# Interface edits in a minibinder designed against YbaK

The target is the Cys-tRNA(Pro)/Cys-tRNA(Cys) deacylase YbaK.

Target sequence: MKKLPAHDFLDKHGIPYEVKTFSAETEKGAANVAAALGFRERQMIKTLIFETGEGEQLLVMVGADQHIKSGKLKKAAGSRNIKMASPEKVLEVTGYRIGSIPPFCWQPEGFRTIIEASLLEEEILGVGAGEWGNEILINPEQLVKASKAVPFDIVQPAE

Starting binder sequence: MKVEISDEEIEKAFKVIGDPSDEIAKNLKKSLPGMSYEELLEYLIDKYKKTKNKRYKRVLIAMIKYYKKKIKEEKQ

Computed backbone of the complex, before any changes:
Amino acid sequence: MKKLPAHDFLDKHGIPYEVKTFSAETEKGAANVAAALGFRERQMIKTLIFETGEGEQLLVMVGADQHIKSGKLKKAAGSRNIKMASPEKVLEVTGYRIGSIPPFCWQPEGFRTIIEASLLEEEILGVGAGEWGNEILINPEQLVKASKAVPFDIVQPAE
Amino acid sequence: MKVEISDEEIEKAFKVIGDPSDEIAKNLKKSLPGMSYEELLEYLIDKYKKTKNKRYKRVLIAMIKYYKKKIKEEKQ
């Protein structure tokens, strides 16, 4: 298996993780990754880039089966205006394409990262490793350590 | 009655999260910019009291440690 920058980052910082691969022909989306790897959708993470009206970009993590409540995200970002960043901005800011963004290893100092607090209830989470077909399995507290994420309640209640 | 967080709990949380805890705590202030250090501490203690999730508690404790330190420094 080829080591990606995200793997090197975790190794350098002594952060434990497991690697899983899935077919590159898998349709994009964290729910499809969950199905391919045999995990619950909650356990595979959508790693999303948002932009505030003030021009700040931030990273947001929620489970594949969770939906961001915009009002809650605005409170967590400290901004009344927030939108998903364009694919072009995502590539510019992160160096990764949507669907493959690792939530660590690339952020400049002070970059804000938010994680849905209920994800800390899981025993293991899956995040993108920087290249489609590659998933990193990581304990939620280790994910917080690696990503420097602040936990907030940002999702719609489950139905 | 105010809940006291023991030095043992703080040490456990810091062993898991480590050095990034200070940056995580600073980023909370960016999200809640109108709050004083005392108000941020109260916010974190409230969340700590309300959650049963041990992992979330440890993240909260790490941030609590940061703000307790800041408040002490401000009063010296």

All structures and outcomes are computed predictions, without experimental confirmation.

## 1. S31→N

Benchmarked against the starting design, S31→N ranks far lower for predicted binding. Binder S31, in helix 2, hydrogen-bonds to the target's R112 and A76 backbone and rests against its F152. Asparagine is also polar but may be too large for this space. The variant has no reliable placement on the target, and the starting sequence remains the working design.

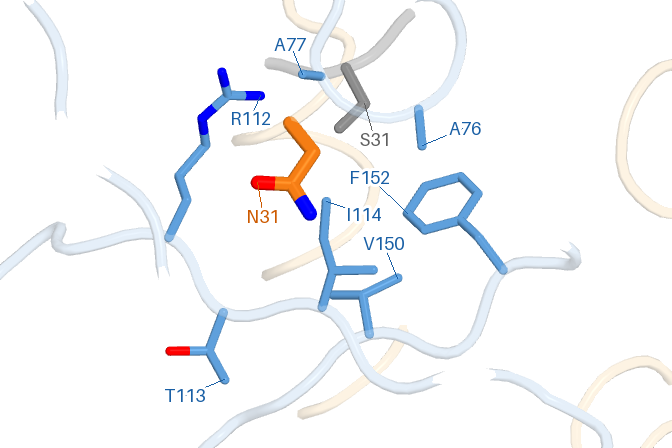
S31→N near target A76, R112 and F152, with the old side chain gray, the new one orange and target residues blue. These views use one predicted model apiece and draw its polar contacts as dashes; the description keeps to bonds found in a majority of the models.

## 2. R55→L

With R55→L, the binder is predicted to hold the target far more loosely. Binder R55, in helix 4, lies against target L120, P140 and E141 and forms salt bridges with E123 and E141. Leucine cannot pair with either carboxylate, which may explain why no dependable complex emerges. The edit is dropped.

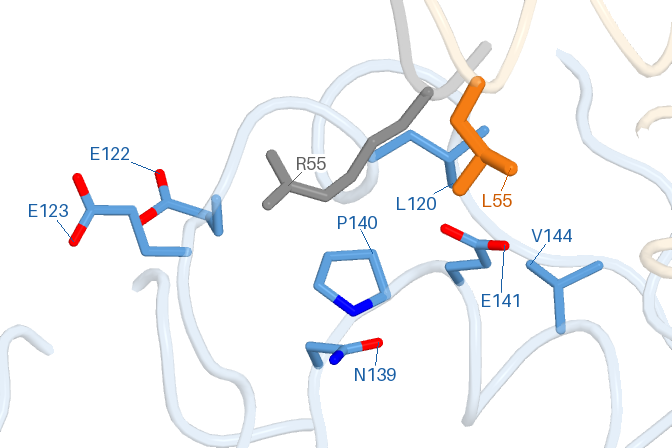
R55→L beside target L120, E123, P140 and E141.

## 3. V59→R

V59→R greatly weakens predicted binding. Binder V59, also in helix 4, sits on a nonpolar patch formed by target V144 and P151. A long, charged arginine probably fits poorly there, although the variant's position is too uncertain to show this. Valine stays.

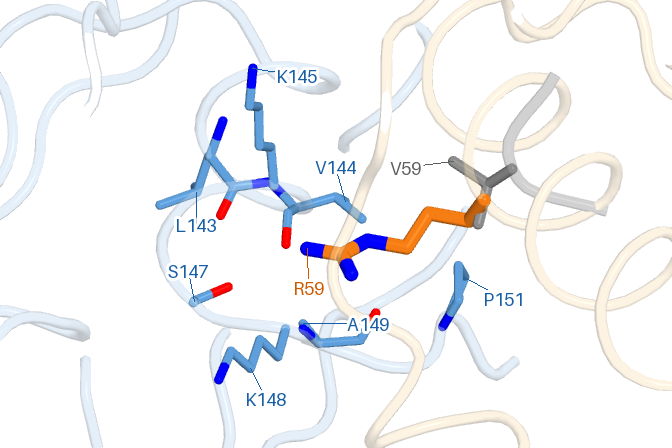
V59→R, overlaid on the earlier design's pose, near target V144, K145 and P151.

## 4. P20→D

The P20→D mutant is expected to bind less avidly than the working design. Binder P20, in helix 2, leans on target K145, whereas aspartate only grazes target K145 and K148. Despite the complementary charges, no salt bridge appears, so the edit seems to give up nonpolar contact for little return. It is not kept.

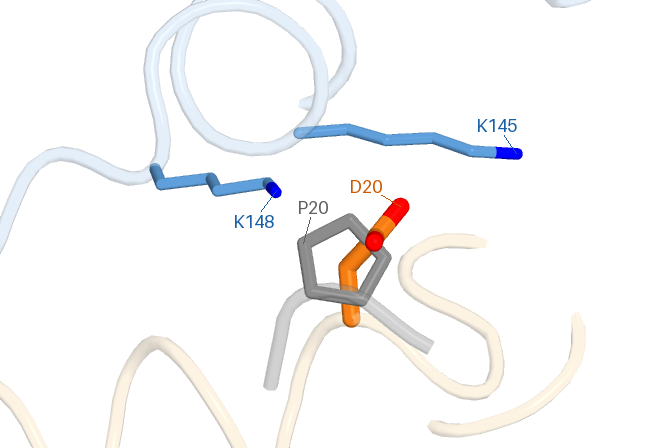
P20→D beside target K145 and K148.

## 5. R55→W

Compared with the working design, R55→W ranks far lower for predicted binding. Tryptophan offers a broad ring but cannot reproduce arginine's salt bridges to target E123 and E141, and no clear binding mode results. As with leucine, hydrophobic surface appears to be a poor substitute for positive charge. The edit is discarded.

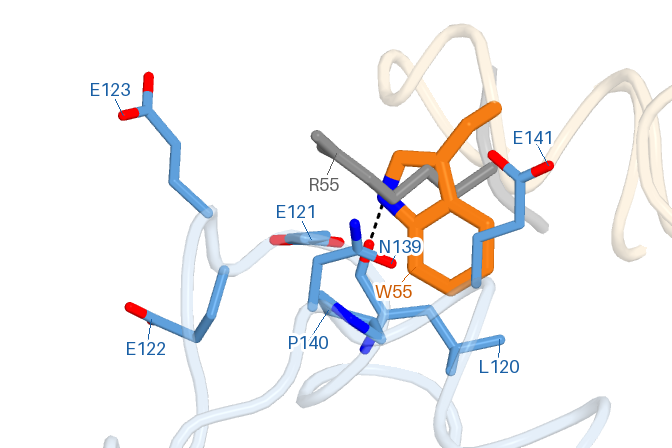
R55→W among target L120, E123, P140 and E141.

## 6. E23→R

With E23→R, the modelled binding is far looser. Binder E23, in helix 2, forms a salt bridge with target K148 and a hydrogen bond to the target's G110 backbone. Reversing the charge plausibly turns attraction to the lysine into repulsion, though the new contacts cannot be assigned. Glutamate is retained.

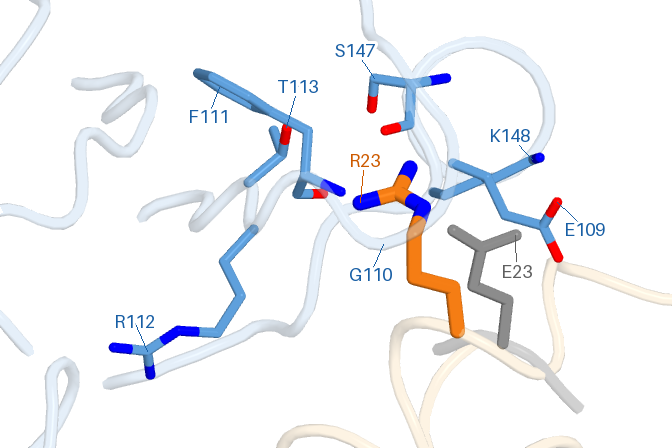
E23→R, overlaid on the earlier design's pose, near target E109, G110 and K148.

## 7. R55→K

R55→K improves predicted binding. Lysine preserves the contacts with target L120 and E141 and the salt bridge to E123. It gives up the salt bridge to target E141 and the contact with P140, but adds a hydrogen bond to the target's E122 backbone. The smaller charged group may fit this acidic loop better. K55 enters the working design.

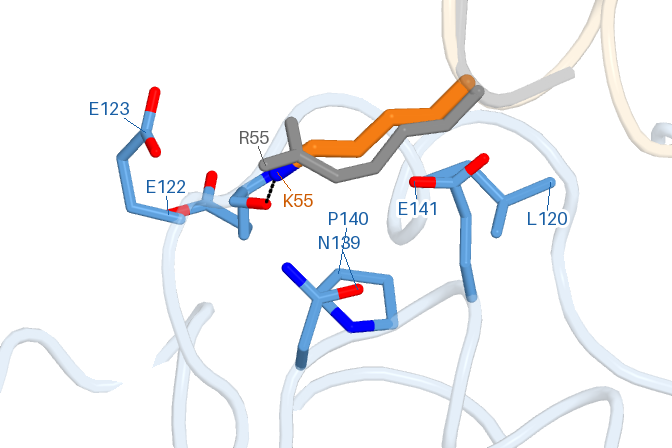
R55→K beside target L120, E122, E123 and E141.

## 8. I17→Y

The I17→Y mutant is expected to bind more avidly than the working design. Binder I17, in helix 1, only brushes target E141 and K145. Tyrosine lies against target E141, V144 and K145 and hydrogen-bonds to E141, suggesting that its reach and polar tip suit this helix.

Elsewhere, the binder's V16 backbone gains a hydrogen bond to target K145, and binder N27 gains one to the target's K148 backbone, while binder V59 loses contact with target V144. Y17 is carried forward with K55.

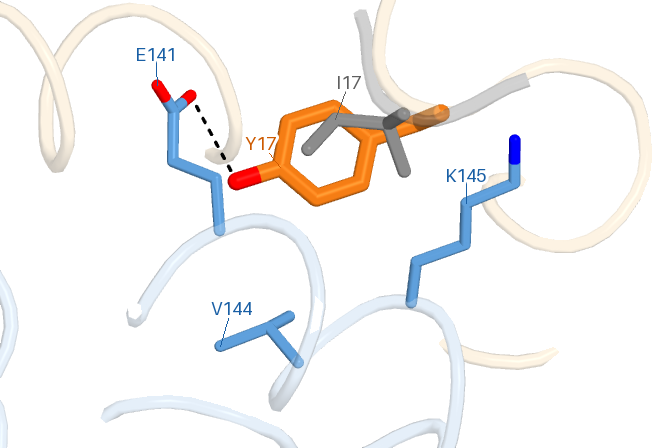
I17→Y beside target E141, V144 and K145.

## 9. V16→I

Set against the working design, V16→I ranks far lower for predicted binding. Binder V16, in helix 1, touches target E141 and hydrogen-bonds through its backbone to target K145. Isoleucine adds just one carbon, yet the variant cannot be placed reliably. The contacts do not explain so large an effect. The edit is set aside.

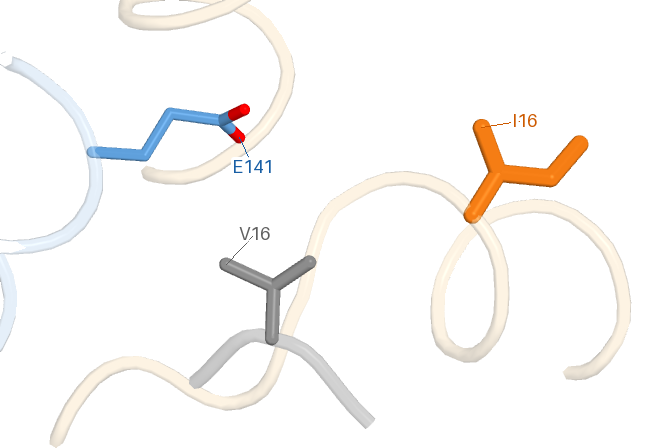
V16→I, overlaid on the earlier design's pose, beside target E141.

## 10. S31→N

With S31→N, now alongside Y17 and K55, the binder is predicted to hold far more loosely. Serine still links the target's A76 backbone and R112 next to F152, and asparagine again leaves the complex undefined. The repeat suggests a local constraint that the gains elsewhere do not relieve. Serine stays.

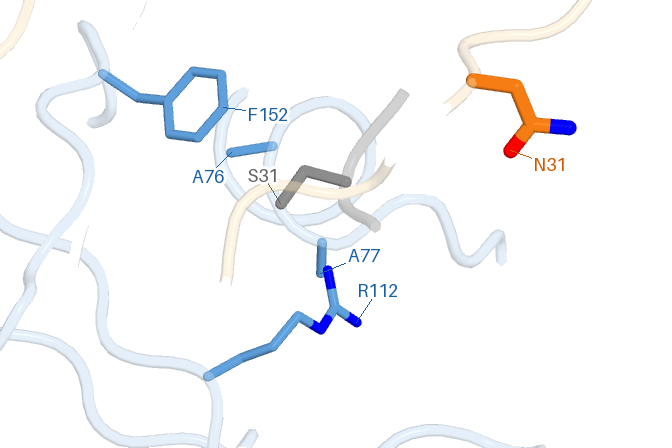
S31→N, overlaid on the earlier design's pose, near target A76, A77, R112 and F152.

## 11. Y17→F and K30→Y

Together, Y17→F and K30→Y greatly weaken predicted binding. Phenylalanine lacks the hydroxyl with which binder Y17 bonds to target E141. Binder K30, in helix 2, hydrogen-bonds to the target's G110 backbone and lies along its R112; tyrosine replaces that flexible amine with a bulky ring. No trustworthy arrangement emerges, and either edit could be responsible. Neither is kept.

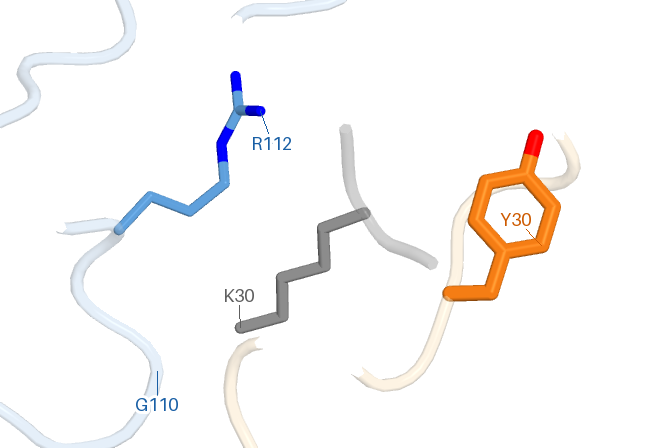
K30→Y, overlaid on the earlier design's pose, beside target G110 and R112.

## 12. K30→R

The K30→R mutant is expected to bind far less avidly than the working design. Arginine conserves the charge, but its broader tip may not reproduce lysine's fit against the target's G110 backbone and positively charged R112. The variant's contacts are uncertain, so this reading is tentative. Lysine remains.

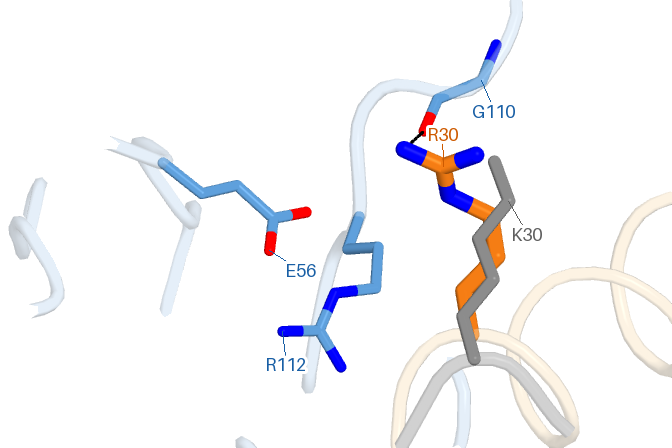
K30→R near target E56, G110 and R112.

## 13. S31→F and K55→H

Benchmarked against the working design, S31→F with K55→H ranks far lower for predicted binding. Phenylalanine adds bulk and removes serine's hydroxyl near target A76 and R112. Histidine, shorter than lysine and mostly neutral, is unlikely to sustain the salt bridge to target E123. The binder finds no convincing position, and the two effects cannot be separated. Both edits are dropped.

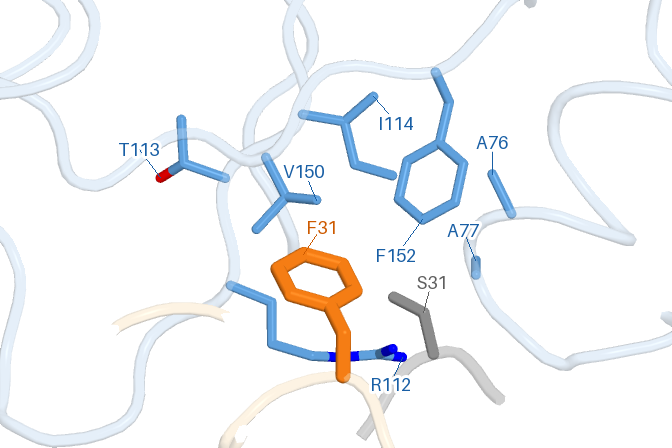
S31→F among target A76, R112, V150 and F152.

## 14. E23→Y

With E23→Y, the computed binding is far looser. In the working design, binder E23 rests on target K148 but also lies near the like-charged target E109. Tyrosine would remove that repulsion, yet yields no well-defined complex. Together with E23→R, this suggests a preference for an acidic or less bulky residue near target K148. Glutamate stays.

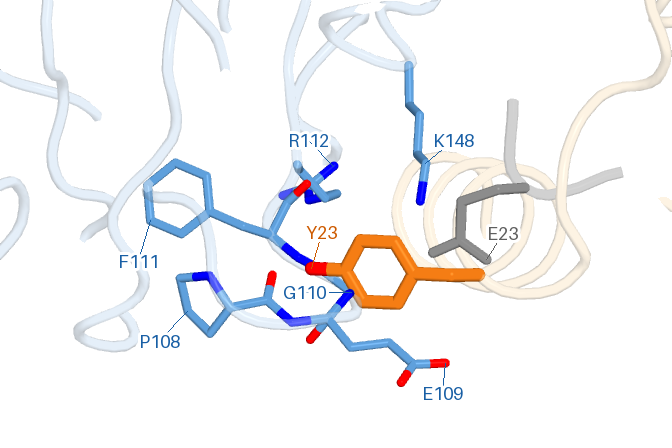
E23→Y, overlaid on the earlier design's pose, near target E109, G110 and K148.

## 15. P20→A

P20→A improves predicted binding. Proline contacts target K145, whereas alanine settles against both K145 and K148. Given the earlier result with aspartate, a small nonpolar group seems to suit the hydrocarbon stems of these lysines better than a carboxylate does. A20 joins the working design.

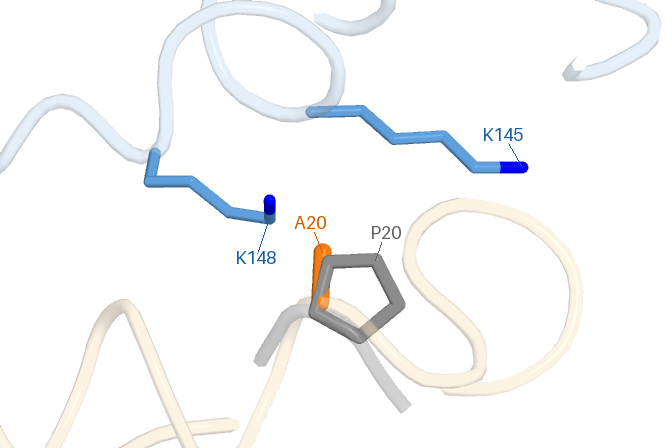
P20→A beside target K145 and K148.

## 16. V16→I and A62→I

The mutant carrying V16→I and A62→I is expected to bind more avidly than the working design. Binder I16 keeps valine's contact with target E141 and its backbone hydrogen bond to target K145. Binder position 62, in helix 4, has no persistent target contact before or after, while nearby V59 regains contact with target V144.

V16→I alone fares poorly in design 9, but that design also lacks A20, so the difference cannot be credited to I62 alone. The contacts leave the reversal largely unexplained. Both edits are kept.

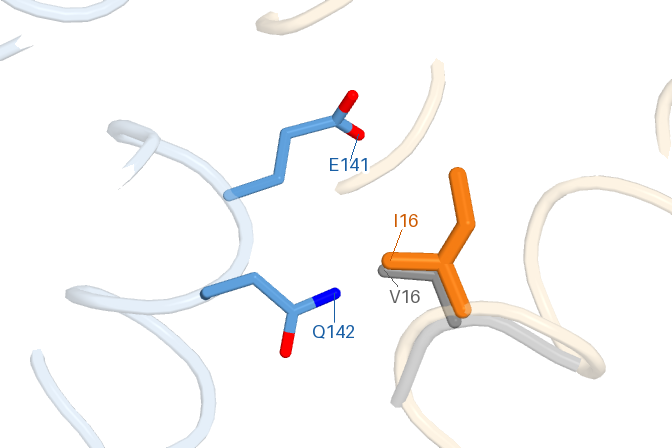
V16→I beside target E141 and Q142.

## Final design and target preferences

Design 16 is the best overall and ranks far above the start for predicted binding, with a confidently modelled interface. It carries V16→I, I17→Y, P20→A, R55→K and A62→I.

Final binder sequence: MKVEISDEEIEKAFKIYGDASDEIAKNLKKSLPGMSYEELLEYLIDKYKKTKNKKYKRVLIIMIKYYKKKIKEEKQ

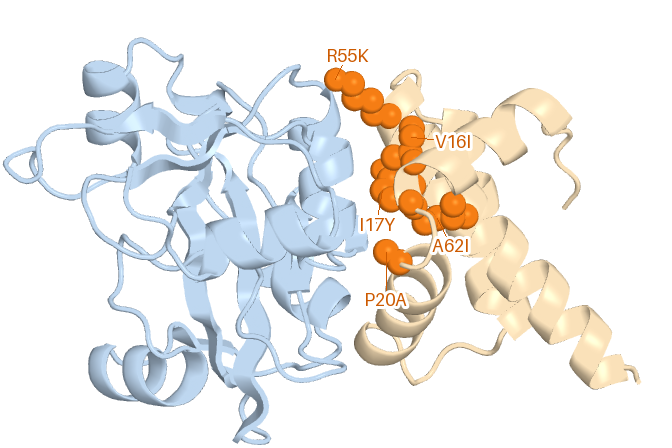
The whole final complex, with the target pale blue, the binder pale orange and side chains that differ from the start as orange spheres.

The predictions favor nonpolar packing flanked by matched charges. Binder I24, L28, L32, Y56 and V59 cover a surface that includes target L120, V144, V150, P151 and F152, although of these binder positions only 59 is probed. Along the target's E141–K145 helix, the favored binder residues are a tyrosine at 17, which both packs and hydrogen-bonds, and a small alanine at 20. Binder K55 and R58 pair with target E123 and E141, respectively, with lysine preferred over arginine at 55, and binder E23 pairs with target K148.

The predictions also favor keeping binder S31 and K30, although the final model no longer shows their earlier hydrogen bonds. They disfavor larger residues at these two positions, hydrophobic replacements at 55, arginine at 59, aspartate at 20, and arginine or tyrosine at 23. Isoleucine at 16 is supported only in the company of A20 and I62.